# Edits to a nanobody against a WapI family immunity protein

A tyrosine on a target loop, just after a glutamate and an aspartate, was the landmark of this site. The target was a WapI family immunity protein from Hymenobacteraceae, possibly a single domain of it. All structures and binding effects here are model predictions, not experimental findings.

Target sequence: MKVQNELKNRTIEVIVAESIKEDYPSYRLEVGLDTEIIKGSFRKHIWISLGDLENFISSLNELDKTRKGQAEIQGMSPGEFTLYFRAIDNLGHLAVGINLLEEDRIANDYSYDIKVEFQVDPTILPSVISDLRKIIE

Starting nanobody: QVQLVESGGGLVQAGGTLKLSCAASGSSFSIYFMAWYRQAPGKQRELVASIIDNGRTKYADSVKGRFTISKDNAENTLYLRMNSLKPEDTAVYYCKALVFVDERPVFYWGQGTQVTVSS

Folding the sequences together gives this model.
Amino acid sequence: MKVQNELKNRTIEVIVAESIKEDYPSYRLEVGLDTEIIKGSFRKHIWISLGDLENFISSLNELDKTRKGQAEIQGMSPGEFTLYFRAIDNLGHLAVGINLLEEDRIANDYSYDIKVEFQVDPTILPSVISDLRKIIE
Amino acid sequence: QVQLVESGGGLVQAGGTLKLSCAASGSSFSIYFMAWYRQAPGKQRELVASIIDNGRTKYADSVKGRFTISKDNAENTLYLRMNSLKPEDTAVYYCKALVFVDERPVFYWGQGTQVTVSS
Repeated sequence: MKVQNELKNRTIEVIVAESIKEDYPSYRLEVGLDTEIIKGSFRKHIWISLGDLENFISSLNELDKTRKGQAEIQGMSPGEFTLYFRAIDNLGHLAVGINLLEEDRIANDYSYDIKVEFQVDPTILPSVISDLRKIIE
Repeated sequence: QVQLVESGGGLVQAGGTLKLSCAASGSSFSIYFMAWYRQAPGKQRELVASIIDNGRTKYADSVKGRFTISKDNAENTLYLRMNSLKPEDTAVYYCKALVFVDERPVFYWGQGTQVTVSS
């Protein structure tokens, strides 16, 4: 899954790096964030569960149908990762947003709290949904 | 690390009832899936019943209507109430869990509890 703004200078990318397939599938995602605001790109591995992914897909379908509300997924580690799409007006405009948090500076030698949101073309939602469904299959 | 400990097995006559327990313990974990599996001598381990974090359950066809899976979230304890037991239910019963620990999901197994149903 790759999501960009119109100018293609804001990018969120999600790639499946690893999966647990038995019983209750879980997925290790490589999450990439690229903006003009910082030099280089940010990349992090996040675990998500099948249940949260199915709920996210369901919410995205509702958002695509109604063009109202928000669809959100969180990582299995509390507070670490949030990815969402939301309606920003009643004209069908959408935003995508990502929150990334690392609190434990002692264990990881650094910490960060990143919140980025940008506008996207709402016609991307069917392809986003399709890409996310492929993670499950 | 997480540890799963089963209890409640034993010898019972056909038509009888048992309640199995599986207590999960350890530091700093979240449970997403728990299940009972069983293994009879010379057979492969098979799913008996499962429950996920939102409470949704699944049962093997051979136990539907006789067995009930449940979970106590406050105690992190999984139960299996087994009614109308049959000789073919004789097996070692294992607890399995998918647990998020140390920033990753890991499957854990208990050591098992023997259930023996006499005719």

Numbering runs sequentially along each chain, without an antibody scheme. The nanobody's three CDR loops gathered around the target's Tyr24, while CDR3 also reached the target's strand residues Ile20 and Trp47 and loop residues Met76 and Ser77. Each mutant was built on the best design so far, the incumbent.

## 1. F100M

The binder's Phe100, in CDR3, rested against the target's Trp47, Met76 and Ser77. The takeaway for F100M was that predicted binding improved, and the edit was kept. Met100 touched only Met76. Its flexible side chain may have settled more easily, but the contacts alone did not explain the gain.

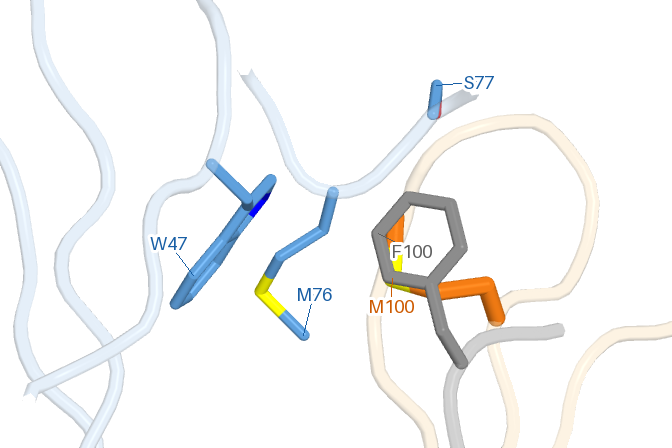
F100M beside target Trp47, Met76 and Ser77, with the old side chain gray, the new one orange and target residues blue. Each close-up shows one of several predicted models, with close polar atoms joined by dashes; the discussion ignores those that don't recur across predictions.

## 2. Y32F

In CDR1, Tyr32 lay against the target's Tyr24 and Met76 and hydrogen-bonded to the Met76 backbone. Set against the incumbent, Y32F was predicted to bind better and was carried forward. Phe32 kept both packing contacts without the hydrogen bond. Perhaps that bond had not repaid the cost of stripping water from the hydroxyl.

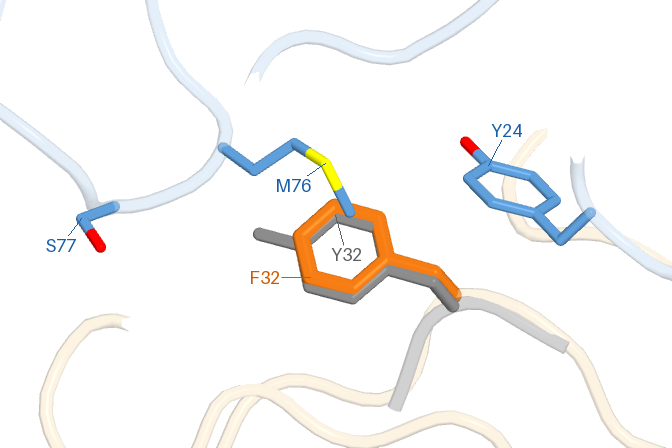
Y32F with target Tyr24, Met76 and Ser77.

## 3. D53N/E103Q

Asp53 in CDR2 packed against and hydrogen-bonded to the target's Tyr24. Glu103 in CDR3 sat near the target's like-charged Glu80 and Glu102 and formed a salt bridge with its Arg105. The binding prediction for D53N/E103Q was essentially unchanged, so the incumbent stayed. Asn53 only grazed Tyr24, while Gln103 gave up the salt bridge and hydrogen-bonded to both glutamates. Relief from repulsion may have offset the lost interactions.

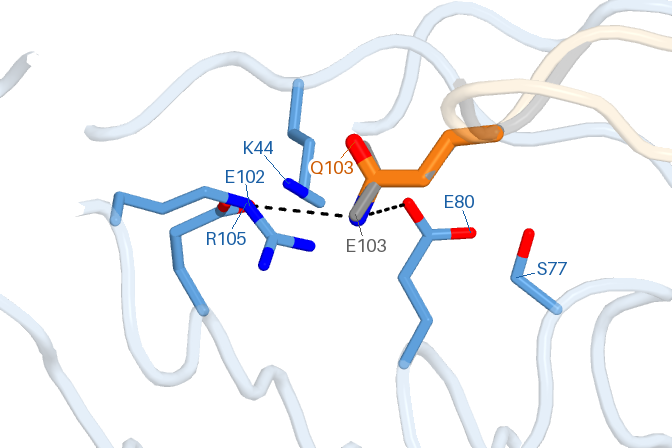
E103Q with target Lys44, Ser77, Glu80, Glu102 and Arg105.

## 4. F107R

Phe107 in CDR3 covered the target's Ile20 and Asp23. In the model, F107R looked like a worse binder than the incumbent and was dropped. Arg107 formed a salt bridge with Asp23 and a hydrogen bond to the target's Glu22 backbone, but left Ile20. Those polar bonds, competing with water, probably could not replace the ring's hydrophobic packing.

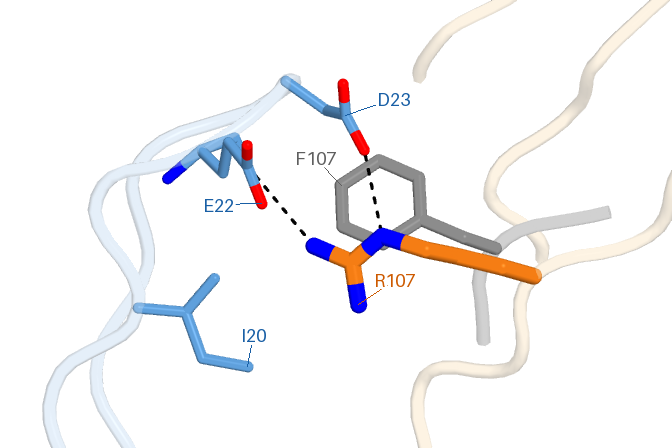
F107R with target Ile20, Glu22 and Asp23.

## 5. P105N

The binder's Pro105, in CDR3, sat against the target's Ile20 and Trp47. With P105N, predicted binding deteriorated sharply, and the edit was discarded. Asn105 retained only Trp47, and the binder's Arg104 lost its salt bridge to the target's Glu18, although new packing appeared elsewhere in CDR3. Proline likely supplied both a nonpolar surface and a backbone constraint that positioned its neighbors.

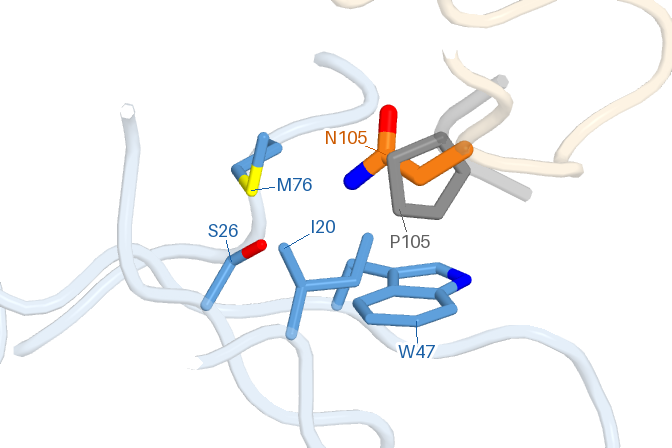
P105N with target Ile20, Ser26, Trp47 and Met76.

## 6. M100W/D102P

The binder's Met100 touched the target's Met76, while nearby Asp102 in CDR3 had no steady partner. Compared with the incumbent, M100W/D102P was superior in predicted binding and took its place. Trp100 spanned Trp47, Met76 and Ser77, and Pro102 made no steady contact. The binder's Arg104 gained packing on Trp47 and its Pro105 on Met76, while its Glu103 no longer crowded the target's glutamates. The broad indole may have filled the patch, and proline may have steadied the loop, but neither edit was tested alone.

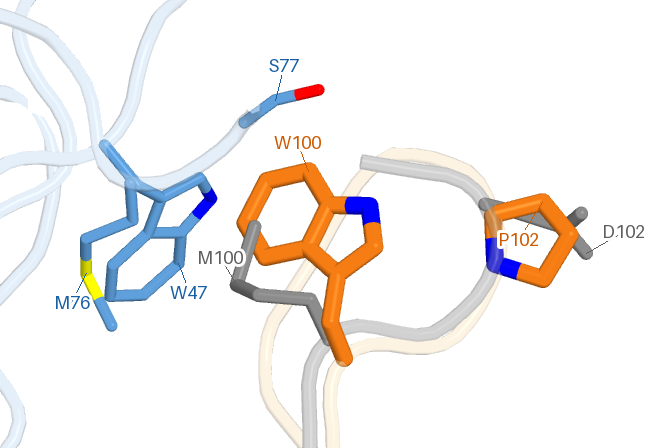
M100W/D102P with target Trp47, Met76 and Ser77.

## 7. L98Y

Leu98 in CDR3 leaned on the target's Tyr24. The model called L98Y about level with the incumbent, which remained in place. Tyr98 kept that contact and added a hydrogen bond to the target's Ser26, while the binder's Asp53 regained packing on Tyr24. The new bond may simply have replaced one with water.

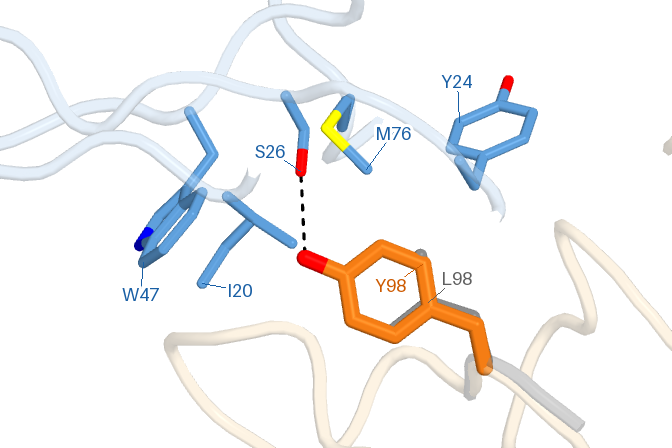
L98Y with target Ile20, Tyr24, Ser26, Trp47 and Met76.

## 8. V101S

Val101 in CDR3 had no lasting contact with the target. V101S looked neither better nor worse in predicted binding and was not adopted. Ser101 also lacked a partner, which probably explained why a polar side chain served as well as a nonpolar one.

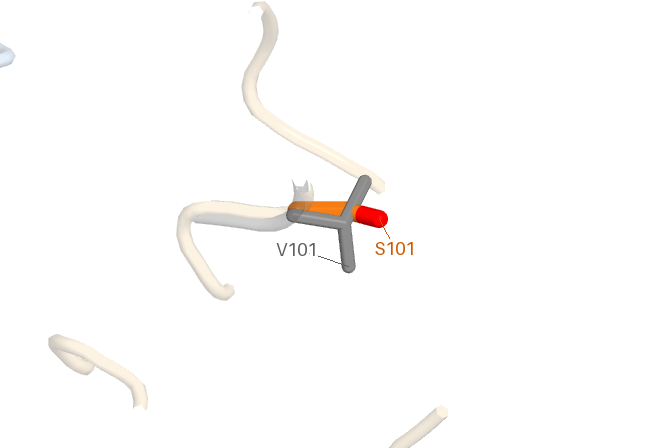
V101S, with no target residue close enough to be drawn.

## 9. L98Y/V101S

This mutant replaced both Leu98, against the target's Tyr24, and the partnerless Val101. Predicted binding held steady, and the incumbent was retained. Tyr98 again touched Tyr24 and bonded to the target's Ser26, while Ser101 stayed clear. The two edits appeared to offer nothing more together than apart.

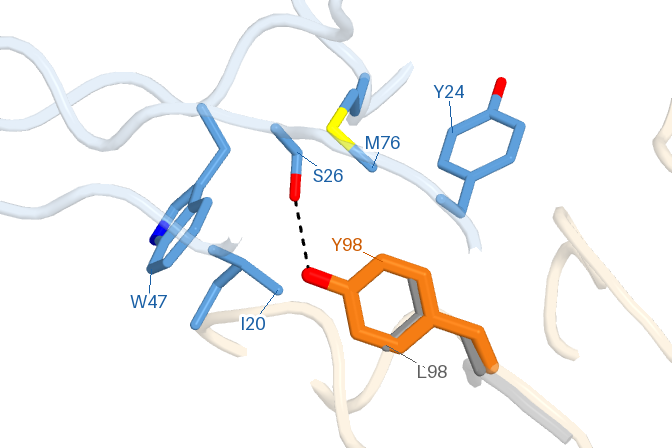
The L98Y edit of this pair, with target Ile20, Tyr24, Ser26, Trp47 and Met76.

## 10. F33W

Phe33 in CDR1 packed against the target's Asp23 and Tyr24. Measured against the incumbent in the model, F33W was the inferior binder and was set aside. Trp33 touched the same residues, but the binder's Asp53 lost its hydrogen bond to Tyr24. The larger ring may have disturbed the fit around that tyrosine.

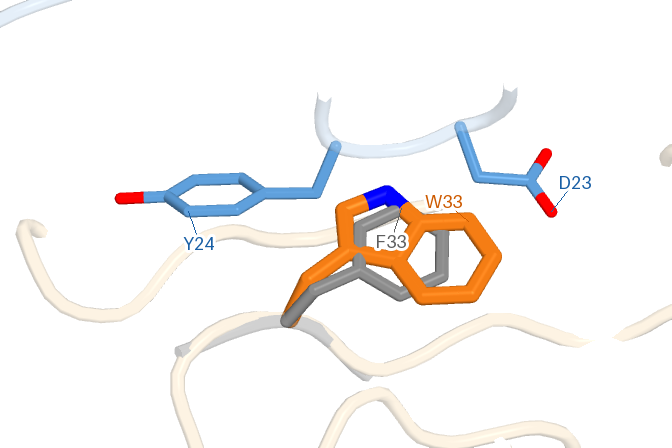
F33W with target Asp23 and Tyr24.

## 11. F33Y/L98Y

The binder's Phe33 and Leu98 both touched the target's Tyr24, with Phe33 also meeting Asp23. For F33Y/L98Y, the computed verdict was no real change, and neither edit was kept. Both tyrosines preserved the packing, and Tyr33 hydrogen-bonded to Asp23 and Tyr98 to the target's Ser26. Since L98Y alone was neutral, position 33 seemed to accept a hydroxyl without profiting from it.

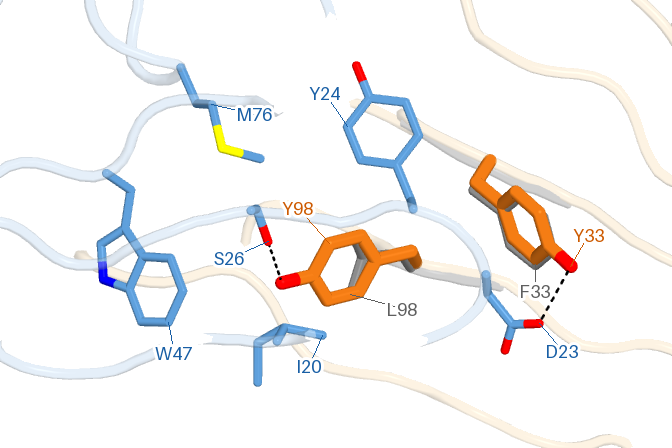
F33Y/L98Y with target Ile20, Asp23, Tyr24, Ser26, Trp47 and Met76.

## 12. D53E/W100I

The binder's Asp53 hydrogen-bonded to the target's Tyr24, and Trp100 covered Trp47, Met76 and Ser77. D53E/W100I looked like a far worse binder in the prediction and was rejected. Glu53 kept the bond and added packing, but Ile100 reached only Met76. The binder's Arg104 lost Glu18 and Trp47, and its Pro105 lost Met76. Met100 had managed with Met76 alone, so isoleucine's branched shape may have unsettled CDR3, though D53E could have shared the blame.

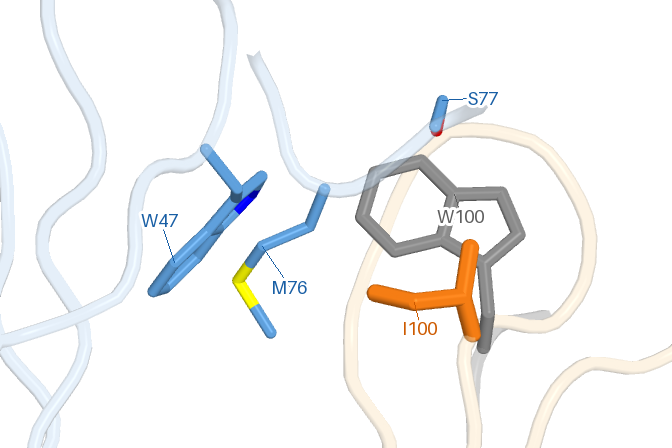
W100I with target Trp47, Met76 and Ser77.

## 13. F33G/L98P

Here the binder's Phe33, against the target's Asp23 and Tyr24, changed along with Leu98, also against Tyr24. Predicted binding fell steeply, leaving the incumbent in place. The model found no reliable arrangement for the complex, so new contacts could not be read. Glycine removed a ring and proline restricted the backbone, and either might have dismantled the cradle around Tyr24.

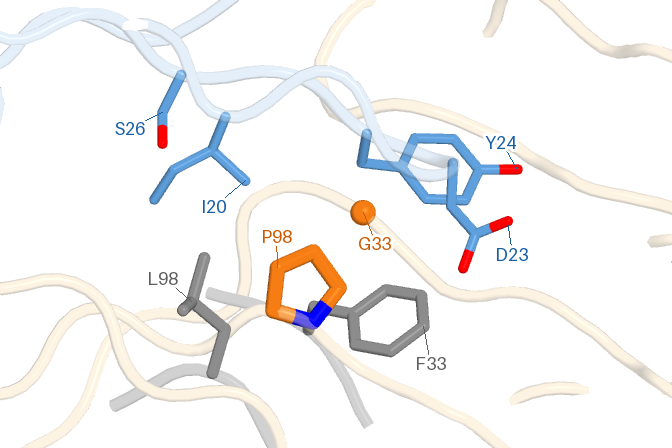
F33G/L98P with target Ile20, Asp23, Tyr24 and Ser26.

## 14. P105V/F107K

The binder's Pro105 touched the target's Ile20, Trp47 and Met76, while Phe107 touched Ile20 and Asp23. Set beside the incumbent, P105V/F107K was predicted to bind far less well and was not retained. Its placement on the target was uncertain. Replacing both residues that covered Ile20 plausibly undermined that patch, although their separate effects were unknown.

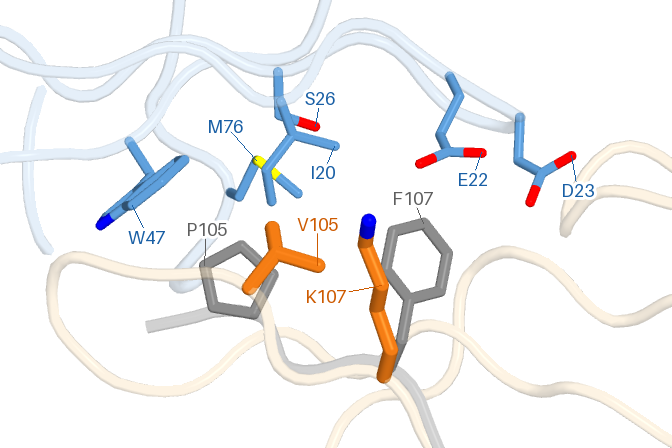
P105V/F107K laid onto the incumbent's pose, with target Ile20, Glu22, Asp23, Ser26, Trp47 and Met76.

## 15. F33E/R104N

The binder's Phe33 lay against the target's Asp23 and Tyr24, while Arg104 paired with Glu18 and rested on Trp47. The model called binding greatly weakened for F33E/R104N, and the incumbent stood. No trustworthy binding geometry emerged. Glutamate would have put negative charge beside Asp23, and asparagine could not form the salt bridge, so either edit may have contributed.

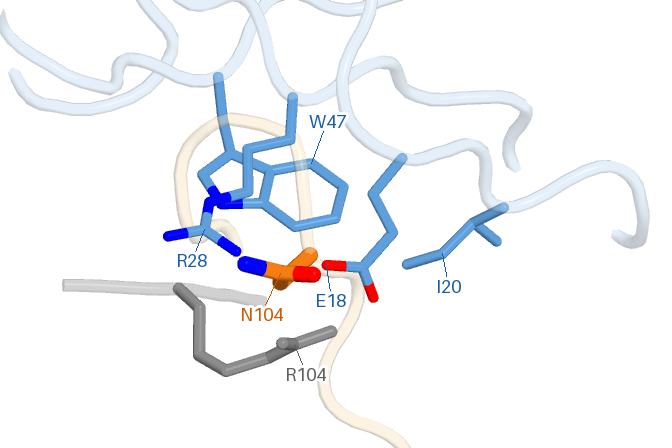
R104N laid onto the incumbent's pose, with target Glu18, Ile20, Arg28 and Trp47.

## What the target wanted

The best design came from mutant 6 and carried Y32F/F100W/D102P relative to the start. It was predicted to bind far better than the starting nanobody, with a confidently modelled interface.

Final nanobody: QVQLVESGGGLVQAGGTLKLSCAASGSSFSIFFMAWYRQAPGKQRELVASIIDNGRTKYADSVKGRFTISKDNAENTLYLRMNSLKPEDTAVYYCKALVWVPERPVFYWGQGTQVTVSS

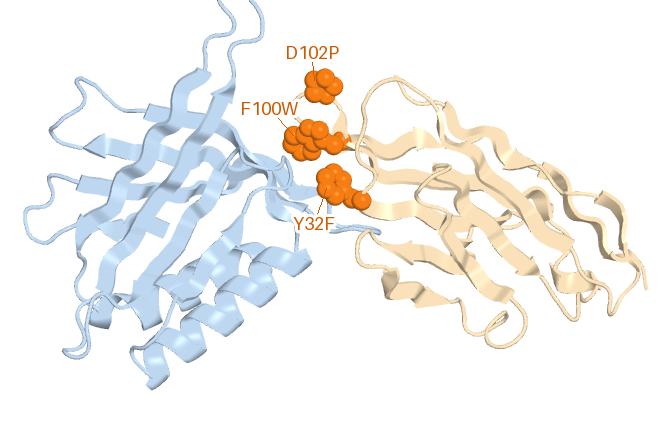
The final complex, with the target pale blue, the binder pale orange and side chains differing from the start as orange spheres.

The predictions favored a largely nonpolar cradle for the target's Tyr24, made of the binder's Phe32, Phe33, Ile52 and Leu98, with Asp53 supplying a hydrogen bond. Tyrosine was tolerated at 98, and at 33 alongside it. The binder's Tyr37 and Lys96, never edited, gave the target's Asp23 a hydrogen bond and a salt bridge.

Across the target's Ile20, Trp47 and Met76, the predictions favored Trp100 together with Pro102, the rigid Pro105 and the aromatic Phe107, with Arg104 reaching the target's Glu18. Binder position 101 accepted valine or serine.

They argued against tryptophan at 33, asparagine at 105 and arginine at 107. Paired edits also cast suspicion on isoleucine at 100 and on removing the ring at 33. Added hydrogen bonds brought no clear predicted gain, so preserving close packing and the shape of CDR3 appeared to matter more.